Q: What is the target, and where is its site?

A: It is an Asp23/Gls24 family envelope stress response protein from Microbacterium sp., possibly a single domain of it. The site spans a helix and a strand.

Q: Here is the target sequence: MSDLEPLARRVDDALRAVDGVVDVYAARPLAARVLRTTLDADAPLSAVTENTDGLTVEVSIGVTDASPSVDTARRAAIAVGEALGGTPASLTVRVSRVVRDAGAVGAGGVA

The starting binder is a nanobody, numbered sequentially along its chain: QVQLQESGGGLVQAGGSLRLSCAASGYTSSIDSMGWYRQAPGKEREFVAAILGVNVLIYADSVKGRFTISRDNAKNTVYLQMNSLKPEDTAVYYCAAETKGPDSPQYWGQGTQVTVSS

Predicted starting complex, target first:
Amino acid sequence: MSDLEPLARRVDDALRAVDGVVDVYAARPLAARVLRTTLDADAPLSAVTENTDGLTVEVSIGVTDASPSVDTARRAAIAVGEALGGTPASLTVRVSRVVRDAGAVGAGGVA
Amino acid sequence: QVQLQESGGGLVQAGGSLRLSCAASGYTSSIDSMGWYRQAPGKEREFVAAILGVNVLIYADSVKGRFTISRDNAKNTVYLQMNSLKPEDTAVYYCAAETKGPDSPQYWGQGTQVTVSS
Repeated sequence: MSDLEPLARRVDDALRAVDGVVDVYAARPLAARVLRTTLDADAPLSAVTENTDGLTVEVSIGVTDASPSVDTARRAAIAVGEALGGTPASLTVRVSRVVRDAGAVGAGGVA
Repeated sequence: QVQLQESGGGLVQAGGSLRLSCAASGYTSSIDSMGWYRQAPGKEREFVAAILGVNVLIYADSVKGRFTISRDNAKNTVYLQMNSLKPEDTAVYYCAAETKGPDSPQYWGQGTQVTVSS
């Protein structure tokens, strides 16, 4: 039972709604893997922890190659900030995969 | 306007570490973000890491926890600590800054060479 799990789920949902984000990955893969296999298959993928200085939030996303990864990550950071409701936080965004636009044959991200 | 000067590049063996620095000067109060890109010969310039504002750190897939971006207390210098270096990290590393404003102009340093030998 953790008061931060609803925040982490809101963060996951916010990331999935960002244009250019195609997937959300476990920010802490070992811990998330244990939770999914033993307790809760729907455990949040993003990590939210409370420290003396506020929240620490870690996210891992896959992005399309249709936009520069930094721009998509910037939009993701804004969305996470909104999901946290203005609570002070340090945020780390890891772009863990860059993928070609799904469903488009011959679509190249080369520009 | 804003000038950026990289330093800290060099030759290092695989598995080693380097720390890059980027000092900003000029109208530094206008800087909204600073970060690092790299370009290997024959490849496109790729994003490595950035600091946006005060508390947002962004990292590319290729550096998966091996690199850490940070800034000093004055917020005019950013660092890239590169650990567990691999030959594929060989590139010219560029510091970049974006300023506040509707156009968000970008400024670039001249780059510093990092070479990782096997």

How do they meet?

A: The binder's CDR2 pairs backbone to backbone with target strand residues L91, V93 and V95. Binder side chains also reach V70, A73, R74 and A77 on the target helix. All structures and binding effects here are computed, not measured. Each variant is compared with the template, the best design so far.

Q: Are N55->W, L57->E and E98->W together expected to enhance or reduce affinity?

A: They are expected to reduce it. In the template, CDR2 residues N55 and L57 hydrogen-bond to the target strand, and E98 in CDR3 forms a salt bridge with target R74. The variant has no reliable pose, and no single substitution can be blamed.

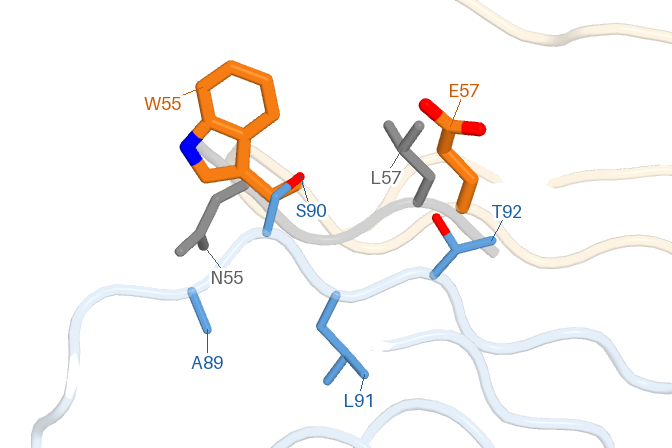
L57->E and N55->W, with old side chains gray, new ones orange, and target A89, S90, L91 and T92 blue. Throughout, dashed lines are the polar contacts of just the one model drawn; the description keeps to bonds found in a majority of the models.

Q: Does combining L52->E, V56->T and E98->R help or hurt?

A: It helps predicted binding, and this becomes the template. In CDR2, E52 keeps leucine's contact with target R74 and adds a salt bridge. Binder residue 98 now bridges to target D71 instead, though its positive charge lies near R74. Binder T56 retains target L91 but loses A77, and binder N55 loses its hydrogen bond to target A89. Pairing both helix charges may explain the gain, but the substitutions come together.

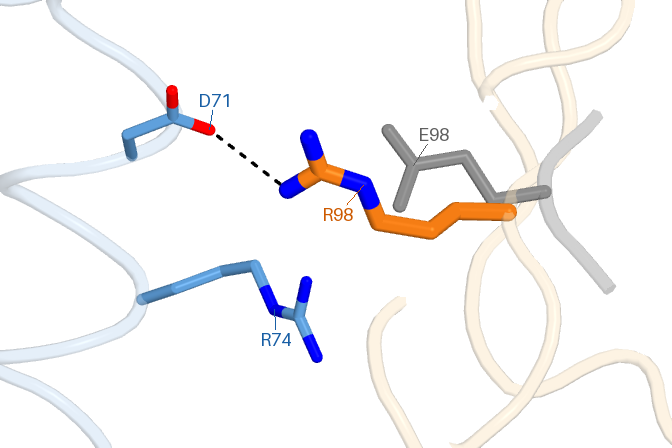
E98->R with target D71 and R74.

Q: Give me a call on R98->N: keep, cut, or indifferent?

A: Cut; predicted binding worsens greatly, and the pose is uncertain. Short, neutral asparagine cannot reproduce arginine's salt bridge to target D71, which may account for the loss.

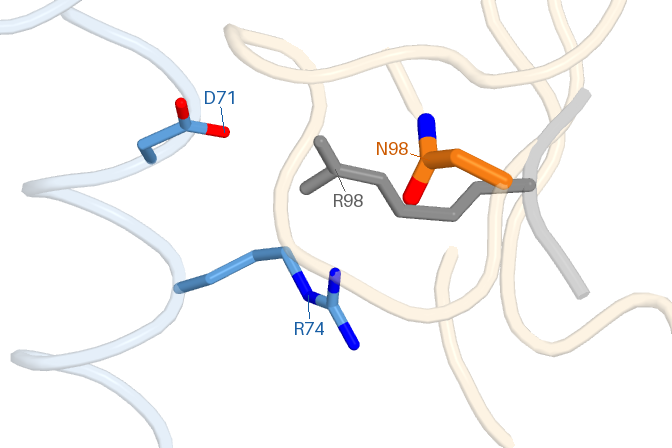
R98->N overlaid on the template pose, with target D71 and R74.

Q: Is the binder worse than the template after I58->R?

A: Yes, it is predicted to bind far worse. This CDR2 isoleucine rests against target A73 and V93. The variant cannot be placed reliably, plausibly because a long, charged side chain suits that nonpolar patch poorly.

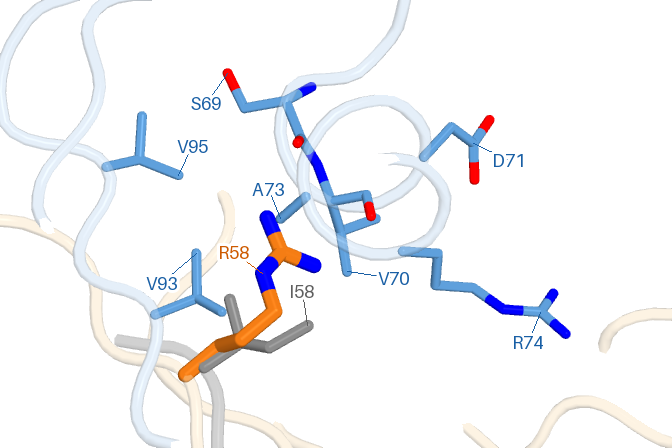
I58->R overlaid on the template pose, with target V70, A73, R74 and V93.

Q: Is I58->L expected to be affinity-enhancing or affinity-reducing?

A: It is expected to be enhancing, and L58 joins the template. Leucine touches the same target residues, A73 and V93, so the contacts don't explain the gain. Its different branching may fit better.

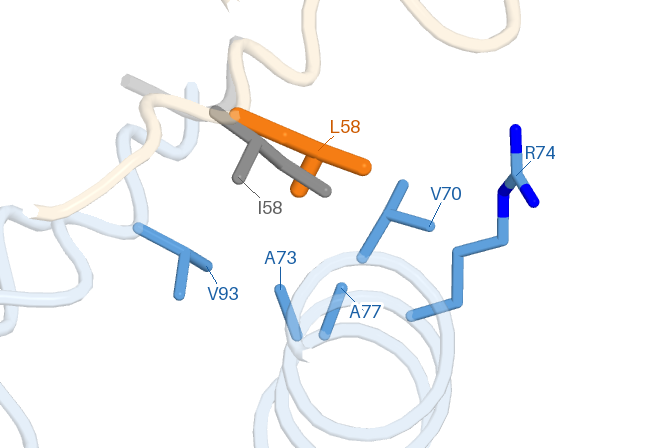
I58->L with target A73, R74 and V93.

Q: Do N55->L, L58->W and Y59->E help or hurt?

A: They hurt predicted binding badly, leaving no dependable pose. In the template's CDR2, N55 pairs with the backbone of target L91, L58 meets target A73 and V93, and Y59 lies against target T92 and R94. Tryptophan may crowd the patch and glutamate lacks tyrosine's ring, but their effects can't be separated.

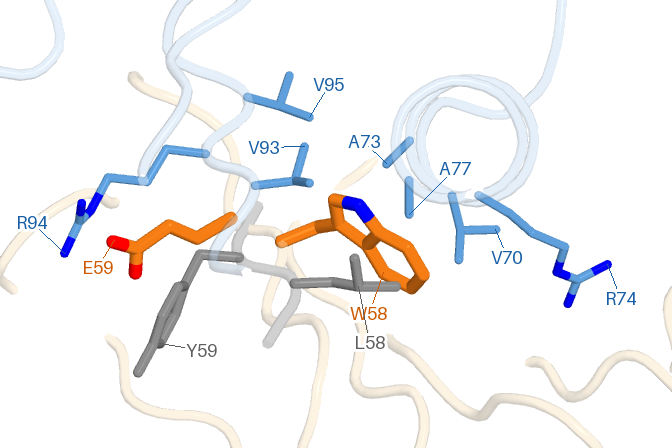
L58->W and Y59->E with target A73, V93 and R94.

Q: What about T56->R: keep, cut, or indifferent?

A: Cut; modelled binding falls sharply. The small CDR2 threonine sits against target L91. Arginine may be too large or too charged for that spot, though its placement is unresolved.

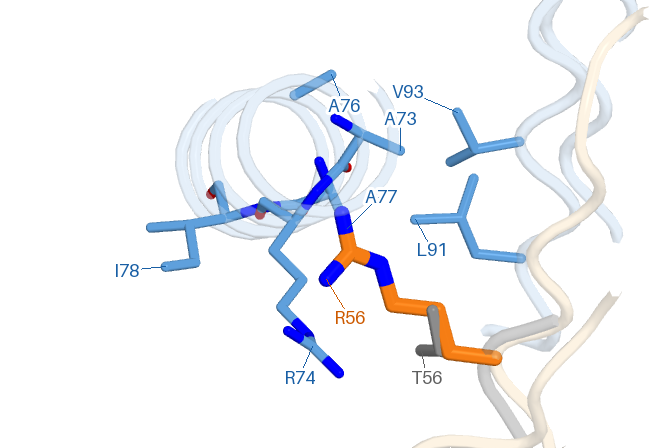
T56->R overlaid on the template pose, with target R74, A77 and L91.

Q: Is a variant with S33->G, L57->P and Y59->F a worse binder than the template?

A: Yes, far worse in the prediction, with no clear binding mode. Binder S33 in CDR1 only grazes target R74, while binder L57 hydrogen-bonds through its backbone to target L91 and V93. Proline lacks the amide hydrogen for that pairing, making it a suspect. Glycine's flexibility or losing the hydroxyl of binder Y59 could also matter.

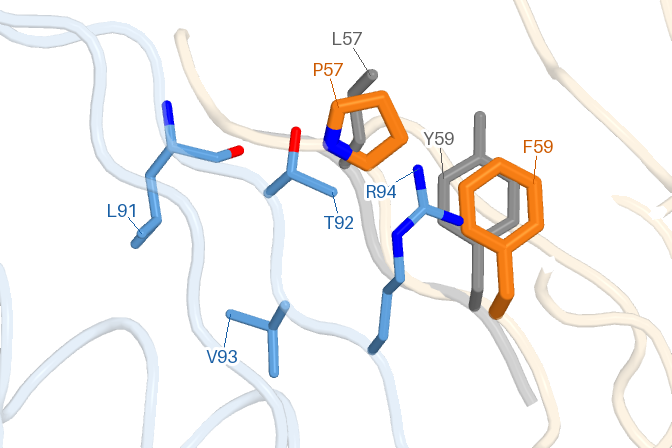
Y59->F and L57->P overlaid on the template pose, with target L91 through R94.

Q: Should Y59->N enhance or reduce affinity?

A: It is expected to reduce it greatly. Tyrosine covers target T92 and R94 while its backbone pairs with target V93 and V95. Asparagine could make those backbone bonds, yet no convincing pose emerges, suggesting that the side chain matters.

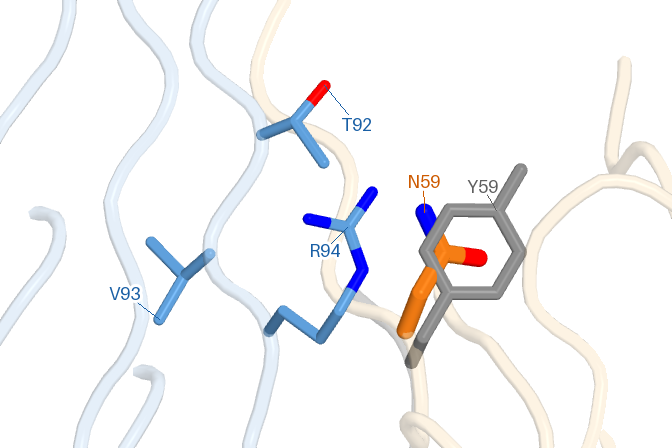
Y59->N with target T92, V93 and R94.

Q: Does Y59->A help or hurt?

A: It hurts computed binding severely, and the pose is again doubtful. A methyl group probably cannot replace the ring's broad contact with target T92 and R94.

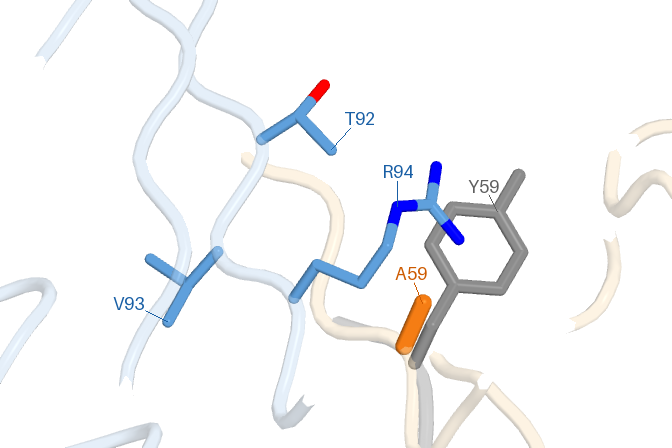
Y59->A with target T92, V93 and R94.

Q: Your call on E52->I: keep, cut, or indifferent?

A: Cut; predicted binding is much weaker, with no trustworthy pose. Isoleucine cannot form glutamate's salt bridge to target R74, so the charge appears important.

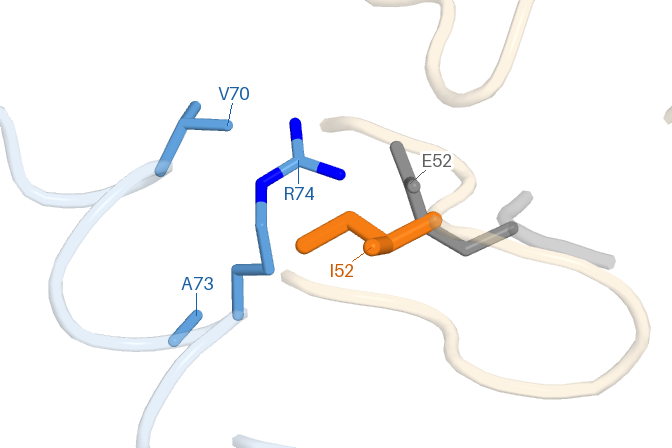
E52->I with target V70, A73 and R74.

Q: Does S104->Q leave the binder worse than the template?

A: No, it is predicted to bind far better, and Q104 is carried forward. Neither serine nor glutamine at this CDR3 position touches the target consistently, so direct contacts leave the gain unexplained.

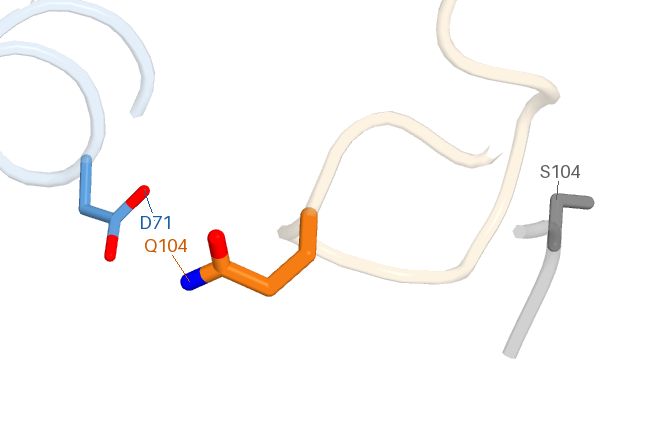
S104->Q with target D71, the old binder overlaid on the new pose.

Q: Is L58->R expected to raise or lower affinity?

A: It is expected to lower it steeply. Leucine now nestles against target A73, R74 and V93, whereas the variant has no settled placement. Arginine would bring a positive charge to a largely nonpolar patch beside target R74, a likely mismatch.

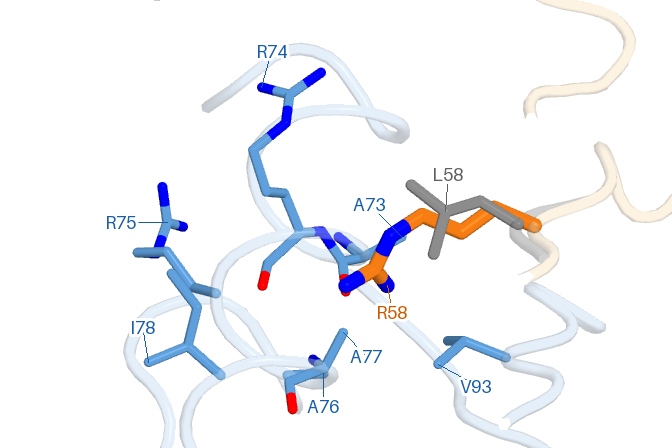
L58->R overlaid on the template pose, with target A73, R74, A77 and V93.

Q: Do T56->S, L57->I and Y59->V help or hurt?

A: They hurt predicted binding greatly. The template's three side chains lie along target L91, T92 and R94, and the variant's pose is unreliable. Smaller residues at binder positions 56 and 59 may give up packing, but none of the changes is isolated.

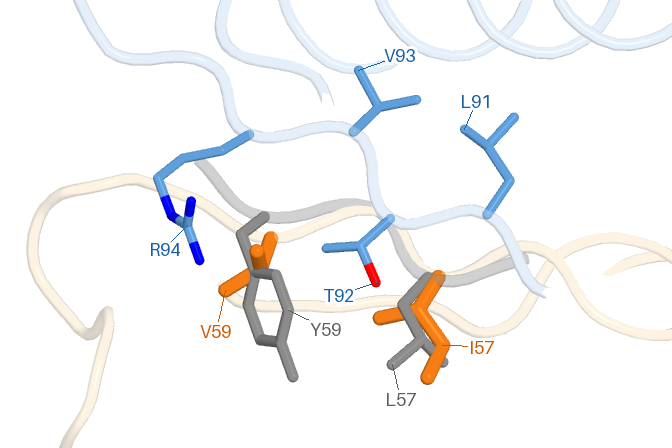
Y59->V and L57->I with target L91 through R94.

Q: Take E52->P, L57->I and Y59->N together: keep, cut, or indifferent?

A: Cut; modelled binding is far poorer, without a credible pose. The variant removes both the charge that pairs with target R74 and the ring against target T92 and R94. Y59->N is damaging alone in an earlier template, but its share here is unknown.

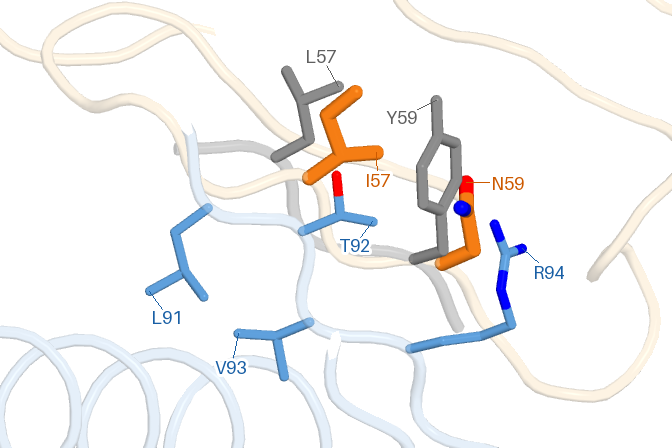
Y59->N and L57->I overlaid on the template pose, with target L91 through R94.

Q: With Q104 now in the template, does E52->I make a worse binder?

A: Yes, it is predicted to bind far worse. This time a shifted pose emerges, in which isoleucine touches target V70 and R74 without glutamate's salt bridge. Binder D32 and D61 gain salt bridges to target R74 and R94, respectively, while binder L58 trades target R74 for V70 and binder Y59 leaves target R94. The new contacts apparently don't compensate.

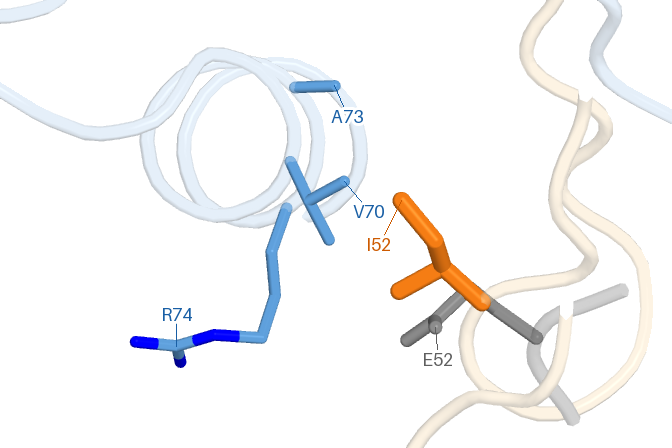
E52->I with target V70, A73 and R74.

Q: Is D103->E expected to be affinity-enhancing or affinity-reducing?

A: It is expected to be neither, so the template keeps D103. The longer CDR3 side chain adds contact with target D71, but either acid puts a negative charge near that negative residue, which may limit any benefit.

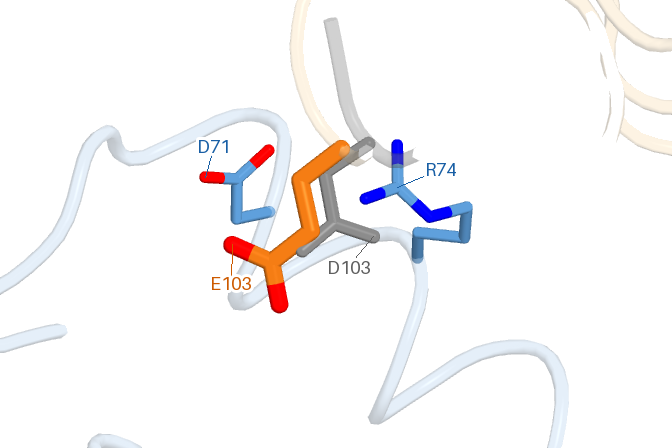
D103->E with target D71 and R74.

Q: Does L57->S help or hurt?

A: Neither; computed binding is about the same, and L57 stays. Serine gives up leucine's contact with target T92 but preserves the backbone bonds to target L91 and V93. The backbone seems to do the main work here.

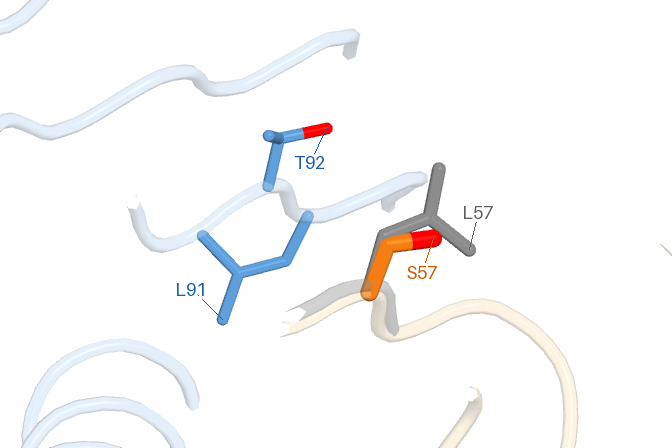
L57->S with target L91 and T92.

Q: Give me a call on Y59->L: keep, cut, or indifferent?

A: Cut; predicted binding worsens. Leucine retains the packing against target T92 and R94 and the backbone bonds to target V93 and V95, so the contacts give no clear reason. A flat aromatic ring may cover this surface better.

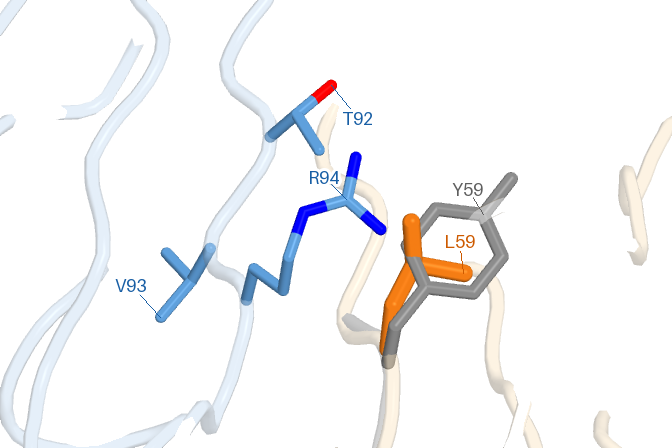
Y59->L with target T92, V93 and R94.

Q: Which design comes out best overall?

A: The one carrying L52->E, V56->T, I58->L, E98->R and S104->Q. It is predicted to bind far better than the start, with a confidently modelled interface.

Its sequence is: QVQLQESGGGLVQAGGSLRLSCAASGYTSSIDSMGWYRQAPGKEREFVAAIEGVNTLLYADSVKGRFTISRDNAKNTVYLQMNSLKPEDTAVYYCAARTKGPDQPQYWGQGTQVTVSS

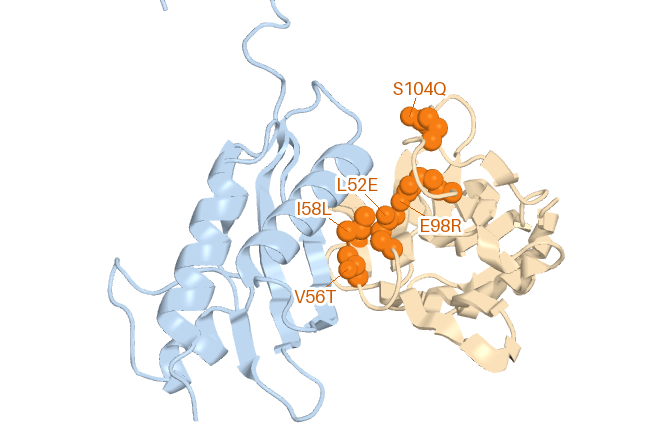
The final complex, with the target pale blue, the binder pale orange, and side chains that differ from the start as orange spheres.

Q: What does this target want from a binder?

A: The predictions favor backbone pairing with the target strand through binder positions 55, 57, 59 and 61, with framework F47 against target V70. In CDR2, they favor glutamate at 52 for target R74, leucine at 58 for target A73 and V93, and tyrosine at 59 across target T92 and R94. A compact residue seems to suit binder position 56, while 57 accepts leucine or serine.

In CDR3, they prefer glutamine to serine at 104, for unclear reasons, and arginine to asparagine at 98. In the final design that arginine rests against target R74 and no longer bridges to target D71, so its value may go beyond charge pairing.

They argue against arginine at binder positions 56 or 58, losing the acid at 52, and smaller, nonaromatic residues at 59. Proline in the paired strand is probably also best avoided, though it appears only alongside other substitutions.